Sequence changes in an antibody Fv modelled against Pcc1

The target was the KEOPS complex subunit Pcc1 from Halobacteria.

Target sequence: MTHRTSLVFSYDTPRVAAAVYGAVRVEAGDIEGDRTDAAVERDGDTVRVTVEGADLTALRAGVNTWTTLVGVAESTYETGRRTATQHS

Starting Fv, with the heavy and light chains each numbered sequentially: VH: QVQLQQSGPRLVRPSQTLSLTCAISGDSISSSFVLWSWIRQSPSRGLEWLGRTYFFSGLGDDYAVSVKSRITVNPDTSRNQFTLQLNSVTPEDTALYYCARMPFYVEPDDDDQEYWGQGTLVTVSS VL: QSALTQPASVSGSPGQSITISCTGTSSDVRLGNVDSWYQQHPDKAPKVLLYEDTYRYSGVSSRFSGSKSGNTASLTISGLQAEDQADYHCSSLDRRSYLVFGGGTKLTVL

Backbone model:
Amino acid sequence: MTHRTSLVFSYDTPRVAAAVYGAVRVEAGDIEGDRTDAAVERDGDTVRVTVEGADLTALRAGVNTWTTLVGVAESTYETGRRTATQHS
Amino acid sequence: QVQLQQSGPRLVRPSQTLSLTCAISGDSISSSFVLWSWIRQSPSRGLEWLGRTYFFSGLGDDYAVSVKSRITVNPDTSRNQFTLQLNSVTPEDTALYYCARMPFYVEPDDDDQEYWGQGTLVTVSS
Amino acid sequence: QSALTQPASVSGSPGQSITISCTGTSSDVRLGNVDSWYQQHPDKAPKVLLYEDTYRYSGVSSRFSGSKSGNTASLTISGLQAEDQADYHCSSLDRRSYLVFGGGTKLTVL
């Protein structure tokens, strides 16, 4: 039996959601394939990460890992956006 | 605007190393939201992604499992270019090789944010 | 042995609509989701048409539309024109977030 939960991230615009979605997908490679797995989807201004774990400990670790990854993506997008705006 | 210009040999002998270069104009290789990618195309396998390098929260790279033991993709910030190095080639590595600029996300209203080089046909033969 | 399956060829007459399918495996959630569609004319690099299954890149004709149902994505070209004769490829990300292409579909405009 697998354990599963969904993390839902909402943003002010679909552009931010698309950027976070893209960044998360790029960074996801080595996180999967242990005792946890995830799927990432975007719909409009929302990014959904569905995390699965073999047990509750694996699920909690997966949730923490993916939450951290989304946070990194968000921070990197903000830094890149400010830089691009300043150069235009 | 953005252009990717490929260069490198068109004939390589079996067991040698295939080296191709992709020179970038109109953008910086250090752009933090861009995947700098190599793709090849052959009649038997179609389009085949080989790997990428990127500057996102540090320098990163990823390689396709099928070539992971033989491939390196290196950025060169001083020359604003990136290279493909594929070791120990065989005739099965004969293909049309492309470099590509693949953004992490798509900006609506911007034409051709994904840019591909012109392609380099590489033949691996004795 | 692509994880994304496309028909080898399709054909249509000018003015007709045609649909090209792309099916991923059901055993890999991310591998089963088609993400992008590319058009490739002879001796040219592929050009991306759609991203995230249904969204058109700027400058792409509204005659090109995309849809997805389950593990199958579809590219529909309405009002078929001679210039649409090309190879069409779908792509997705696999389980490790690596790019995967379908085998390609050759569209012939009769």

All structures and outcomes reflect a computed view of the interface, not laboratory measurements.

(1) Against the target, the light Leu93Phe variant was predicted to perform better than the starting design. The starting Fv could not be placed reliably, whereas the new CDR-L3 phenylalanine lay against target Arg25. An aromatic ring plausibly gave this helical arginine a broader surface to rest on. The variant became the working design.

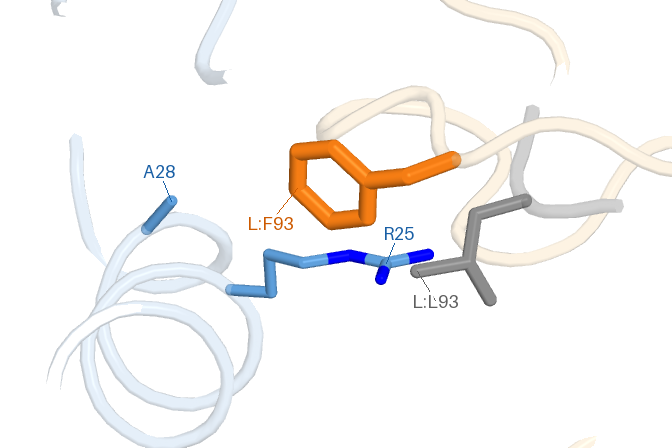
Light Leu93Phe, with the old side chain in gray, the new one in orange, and target Arg25 and Ala28 in blue. The close-ups each come from a single predicted structure, whose polar contacts are dashed; the text counts only contacts that most of the models share.

(2) The complex bearing light Ser27Thr, Arg30Phe and Tyr55Trp was predicted to be about as tight as that of the working design, which was retained. In CDR-L1, Phe30 gave up a salt bridge to target Asp37 but packed along strand residues Asp37, Ala38 and Ala39, possibly an even trade. Light position 27 made no lasting contact either way, and CDR-L2 position 55 lost its glancing contact with target Arg42 and Gly44.

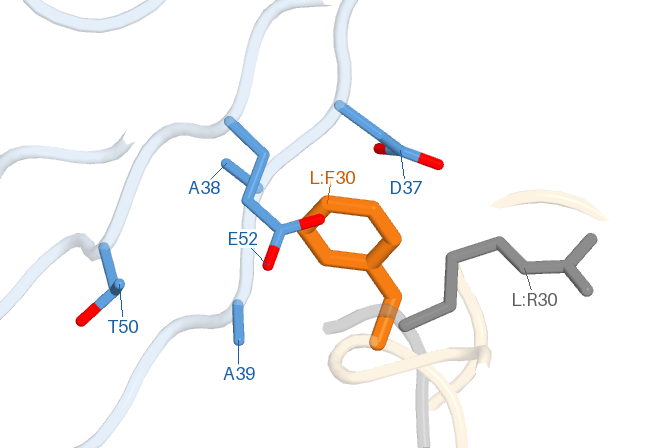
Light Arg30Phe beside target Asp37, Ala38 and Ala39.

(3) With heavy Phe56Leu and light Asp53Ala and Tyr55Lys, predicted affinity decreased relative to the working design. Previously, CDR-H2 Phe56 had packed against target Ala23, Glu27 and Thr76, while the CDR-L2 positions had little or no contact. The variant yielded no reliable binding pose, so the cause could not be traced, and it was dropped.

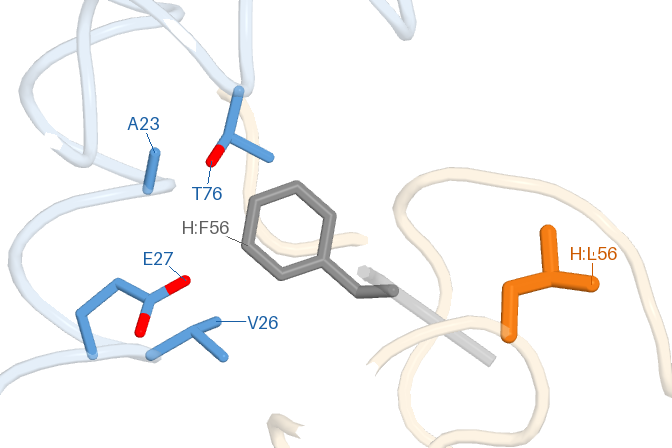
Heavy Phe56Leu laid onto the earlier design's pose, with target Ala23, Val26, Glu27 and Thr76.

(4) The light Ser97Arg variant was predicted to perform worse than the working design and was not kept. In CDR-L3, Ser97 had no persistent partner, whereas arginine reached target Gly29. The pose shifted, perhaps to accommodate it: light Val29 left target Ala38 and Glu52, and heavy Phe33 moved from target Gly80 to Thr76.

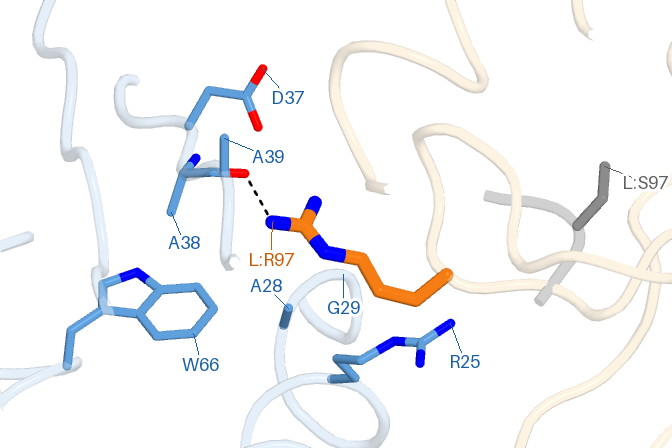
Light Ser97Arg near target Arg25, Ala28 and Gly29, with the old binder laid onto the new pose.

(5) The complex bearing heavy Glu107Asp and light Asp94Ala was predicted to be tighter, and both changes were carried forward. In CDR-H3, the shorter Asp107 still packed against target Arg15 and added a salt bridge to it; CDR-L3 position 94 had no stable contact before or after. The pose shifted, with the same contact changes at heavy Phe33 and light Val29 as in variant 4, and heavy Tyr54 gained a hydrogen bond to target Glu27. Neither change could be credited alone.

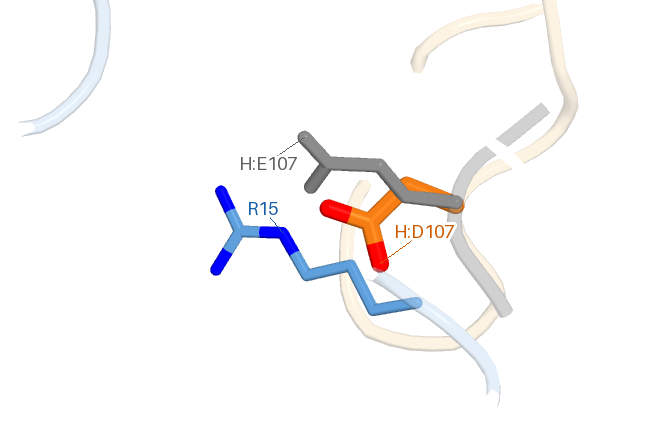
Heavy Glu107Asp beside target Arg15.

(6) With heavy Ser30Gly and light Ser97Arg, computed affinity fell below that of the working design. CDR-H1 position 30 engaged the target in neither form. Light Arg97 again lay against target Gly29, and the hydrogen bond from heavy Tyr54 to target Glu27 disappeared, suggesting that the new contact came at a cost elsewhere. The variant was discarded.

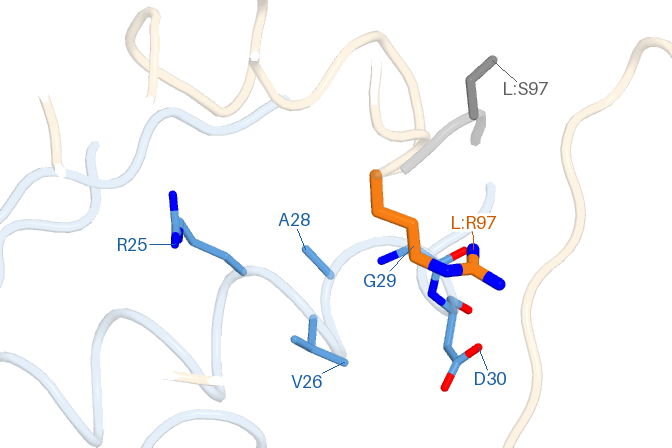
Light Ser97Arg near target Val26, Gly29 and Asp30, with the old binder laid onto the new pose.

(7) The variant combining heavy Ser57Gly and Tyr105Phe with light Ser97Arg was predicted to perform worse and was set aside. CDR-H2 position 57 still grazed target Thr76, and CDR-H3 position 105 still covered target Ala18 and Ala19. Light Arg97 met target Gly29 in a shifted pose, in which light Leu31 reached target Ala39, heavy Phe33 slid from target Thr76 to Gly80, and heavy Tyr54 lost its hydrogen bond.

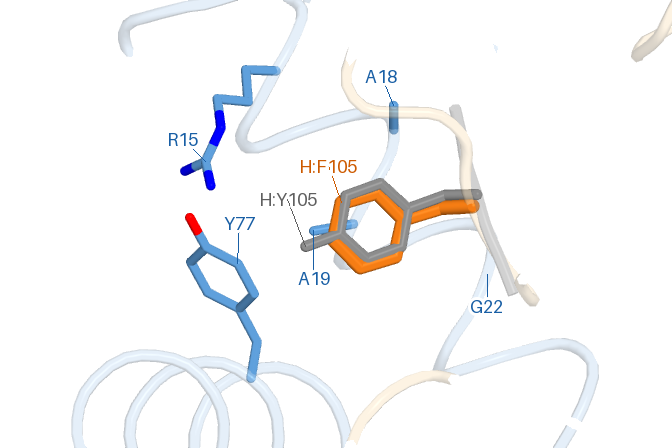
Heavy Tyr105Phe with target Arg15, Ala18, Ala19 and Tyr77.

(8) The complex bearing heavy Gly60Lys, Phe104Ile and Gln113Ser was modelled as tighter, and this variant became the working design. Where glycine had offered no contact, CDR-H2 Lys60 formed salt bridges with target Glu27 and Asp30. In CDR-H3, Ile104 preserved the packing against target Gly22, Ala23 and Val26, while position 113 remained unengaged. Light Phe93 also reached target Val26, and light Arg96 gained a backbone hydrogen bond to target Glu32. Charge pairing with the acidic patch was a plausible cause, although it was not isolated.

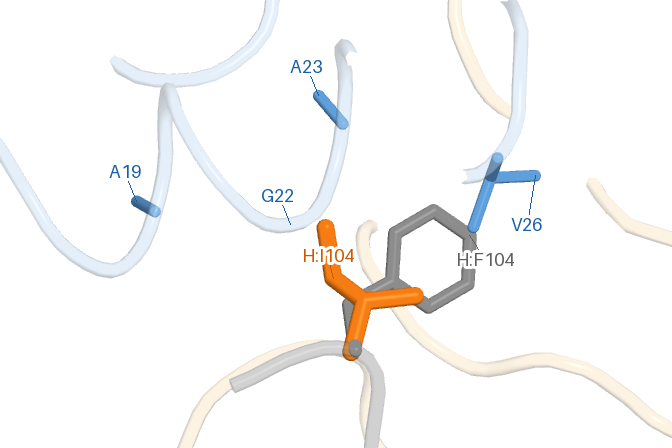
Heavy Phe104Ile with target Ala19, Gly22, Ala23 and Val26.

(9) With heavy Ile104Thr and Tyr105Met in CDR-H3, predicted affinity decreased, and neither change was kept. The smaller, polar Thr104 no longer reached target Ala23, though Met105 still covered target Ala18 and Ala19. Heavy Lys60 lost its packing against target Glu27, light Arg95 its salt bridge to target Asp37, and light Ser97 its hydrogen bond to the target Val26 backbone. This helix face, rich in small side chains, probably suited bulkier nonpolar partners.

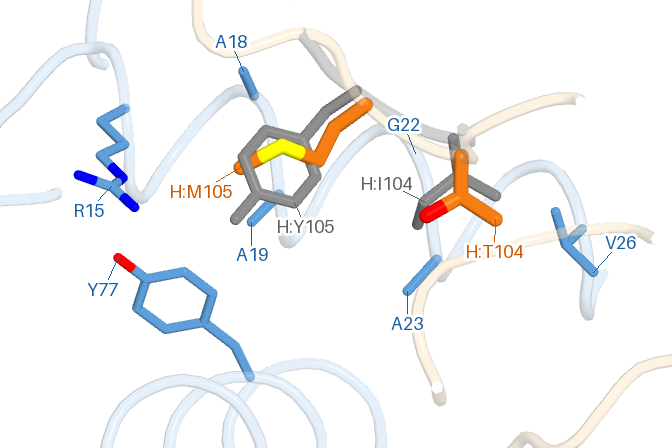
Heavy Ile104Thr and Tyr105Met with target Ala18, Ala19, Gly22, Ala23 and Val26.

(10) The variant combining heavy Val34Ile and Phe56Leu with light Ser97Arg was predicted to perform better than the working design and replaced it. CDR-H1 position 34 had no lasting contact in either form, and heavy Leu56 kept target Ala23, Glu27 and Thr76 while releasing Val26. Light Ser97, by now hydrogen bonded to the backbone of target Arg25, Val26, Ala28 and Gly29, gave way to an arginine without a stable partner. These local losses did not explain the gain. It may have come from new hydrogen bonds to the target backbone, made by heavy Arg52 at Val26 and by light Arg95 at Ile31 and Glu32.

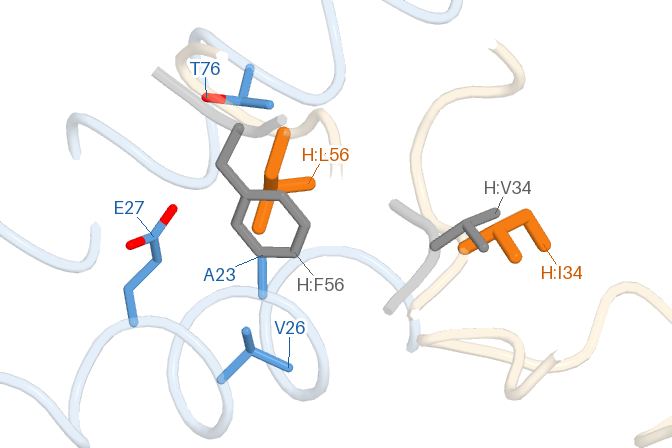
Heavy Phe56Leu and Val34Ile with target Ala23, Val26, Glu27 and Thr76.

(11) The complex bearing heavy Ser57Leu and Lys60Asn and light Tyr98Lys was predicted to be looser, so the working design stood. Heavy Leu57 added packing against target Val72 and Thr76, but heavy Asn60 forfeited the salt bridges to the acidic patch. In CDR-L3, Lys98 paired with target Asp30, replacing a ring that had covered Gly29 and Asp30 and hydrogen bonded to the latter. Light Arg95 also released the backbone of target Ile31, Glu32 and Gly33. The losses apparently outweighed the additions, which included a restored bond from heavy Tyr54 to target Glu27.

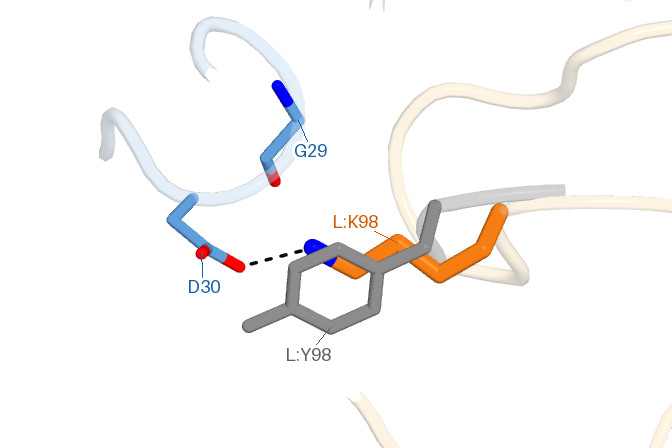
Light Tyr98Lys beside target Gly29 and Asp30.

(12) With heavy Asp107Glu and light Leu31Tyr and Tyr55Lys, expected affinity dropped, and the variant was rejected. Heavy Glu107 formed a salt bridge to target Arg15 that Asp107 no longer made, and CDR-L1 position 31 still only brushed target Ala28, Ala38 and Trp66. Light Lys55, however, put a positive charge near target Arg42. That repulsion may have contributed, as may the loss of bonds from light Arg95 to the backbone of target Ile31, Glu32 and Thr36.

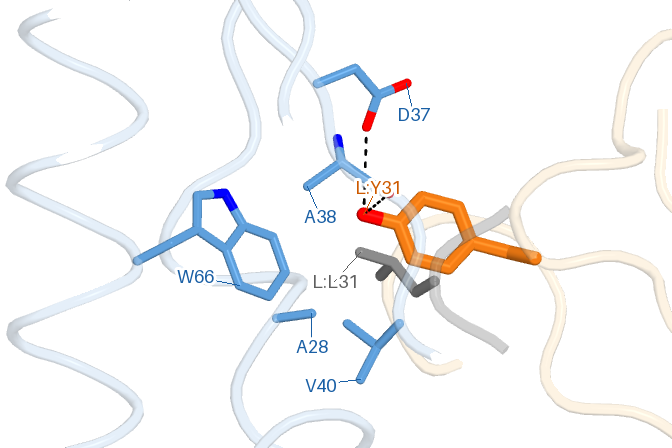
Light Leu31Tyr with target Ala28, Ala38, Val40 and Trp66.

(13) The variant combining heavy Ile104Met with light Leu31Met and Phe93Trp was predicted to perform worse and was not adopted. Heavy Met104 added contact with target Ala23, but light Met31 lost touch with the target, and light Trp93 kept target Arg25 while losing Val26. The pose shifted, possibly because of the larger ring, bringing light Arg97 onto target Gly29. Heavy Tyr54 regained its hydrogen bond, but heavy Lys60 parted from target Asp30, and light Arg95 from target Ile31 and Glu32.

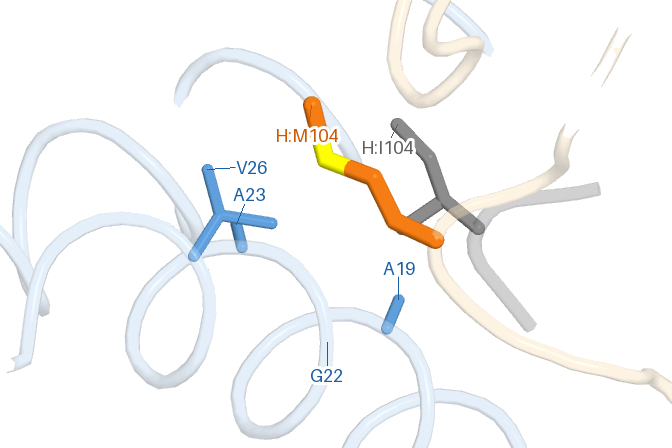
Heavy Ile104Met with target Ala19, Gly22, Ala23 and Val26.

(14) The complex bearing heavy Tyr105Phe alone was computed to be looser, and tyrosine was retained. Phenylalanine still covered target Ala18 and Ala19 and also reached Arg15, while heavy Leu56 gained target Val26. The hydroxyl thus appeared to matter, though its local contacts did not show why. The contact lost lay elsewhere, between light Arg95 and the target Glu32 backbone.

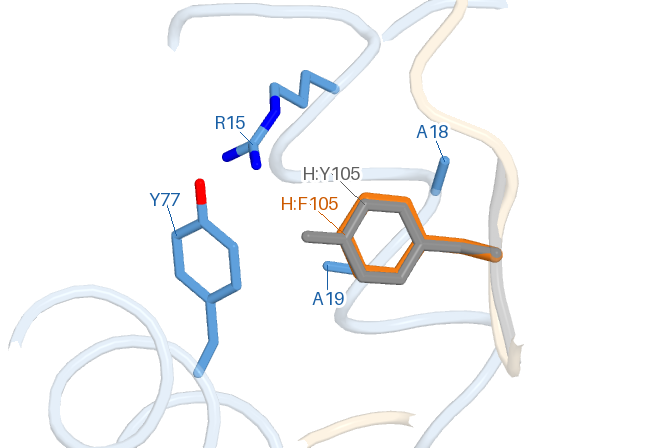
Heavy Tyr105Phe beside target Arg15, Ala18, Ala19 and Tyr77.

(15) With heavy Arg52Tyr and light Ser27Leu, predicted affinity decreased, leaving the working design unchanged. In CDR-H2, Tyr52 merely grazed target Val26, whose backbone had been hydrogen bonded to the longer, more flexible arginine. Light position 27 lost a faint contact with target Asp37. Elsewhere, light Glu52 left target Tyr21, light Arg95 released target Ile31, and light Arg97 settled on target Gly29. Relief of the repulsion between heavy Asp62 and target Asp30 apparently did not compensate.

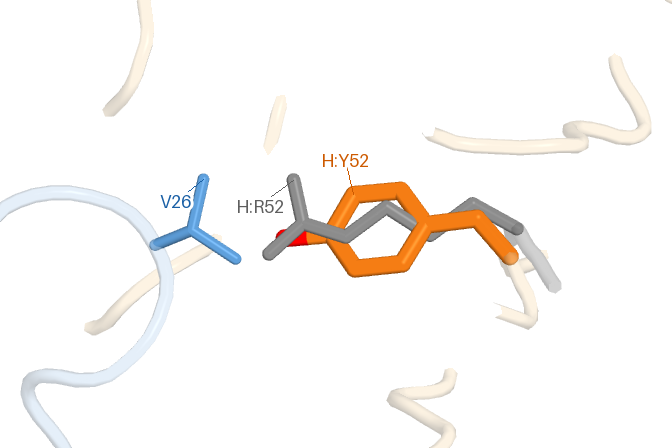
Heavy Arg52Tyr beside target Val26.

The best design overall was variant 10, which carried heavy Val34Ile, Phe56Leu, Gly60Lys, Phe104Ile, Glu107Asp and Gln113Ser with light Leu93Phe, Asp94Ala and Ser97Arg. It was predicted to be far better than the starting design, and its interface was modelled with moderate confidence.

Final sequence: VH: QVQLQQSGPRLVRPSQTLSLTCAISGDSISSSFILWSWIRQSPSRGLEWLGRTYFLSGLKDDYAVSVKSRITVNPDTSRNQFTLQLNSVTPEDTALYYCARMPIYVDPDDDDSEYWGQGTLVTVSS VL: QSALTQPASVSGSPGQSITISCTGTSSDVRLGNVDSWYQQHPDKAPKVLLYEDTYRYSGVSSRFSGSKSGNTASLTISGLQAEDQADYHCSSFARRRYLVFGGGTKLTVL

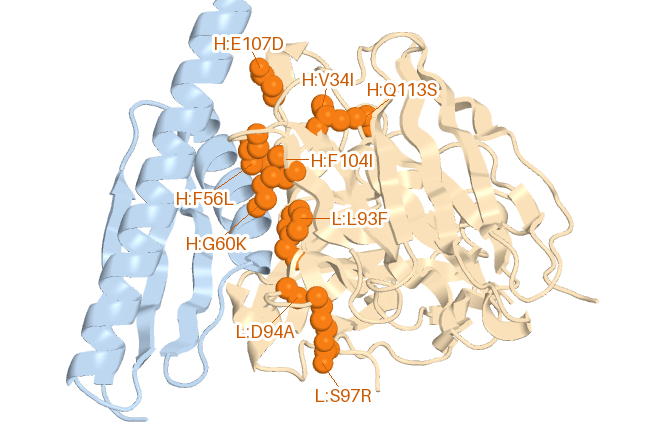
The final complex, with the target in pale blue, the binder in pale orange, and side chains differing from the start as orange spheres.

Overall, the predictions favored nonpolar and aromatic cover for the target's helical face: light Phe93 on Arg25 and Val26, heavy Ile104 on Gly22 and Val26, heavy Tyr105 on Ala18 and Ala19, and heavy Phe33 and Leu56 around Thr76. Heavy Leu35, Tyr54 and the hydrogen bond donor Arg52 also surrounded target Val26. Around this core they favored complementary charges, with heavy Lys60 facing target Glu27 and Asp30, light Arg30 and Arg95 facing target Asp37, and light Asp35 and Glu52 facing target Arg25 and Arg42. Light Arg95, Arg96 and Tyr98 held the target loop region from Gly29 to Gly33 through hydrogen bonds.

The predictions disfavored removing the hydroxyl of heavy Tyr105. On the weaker evidence of combined changes, they also disfavored lysine at light 55, tryptophan at light 93, threonine at heavy 104, and replacing heavy Arg52 or Lys60. Light Arg97 appeared tolerable only when clear of target Gly29, and every variant that cost light Arg95 a bond to the target was predicted to bind less well, even when it added packing elsewhere.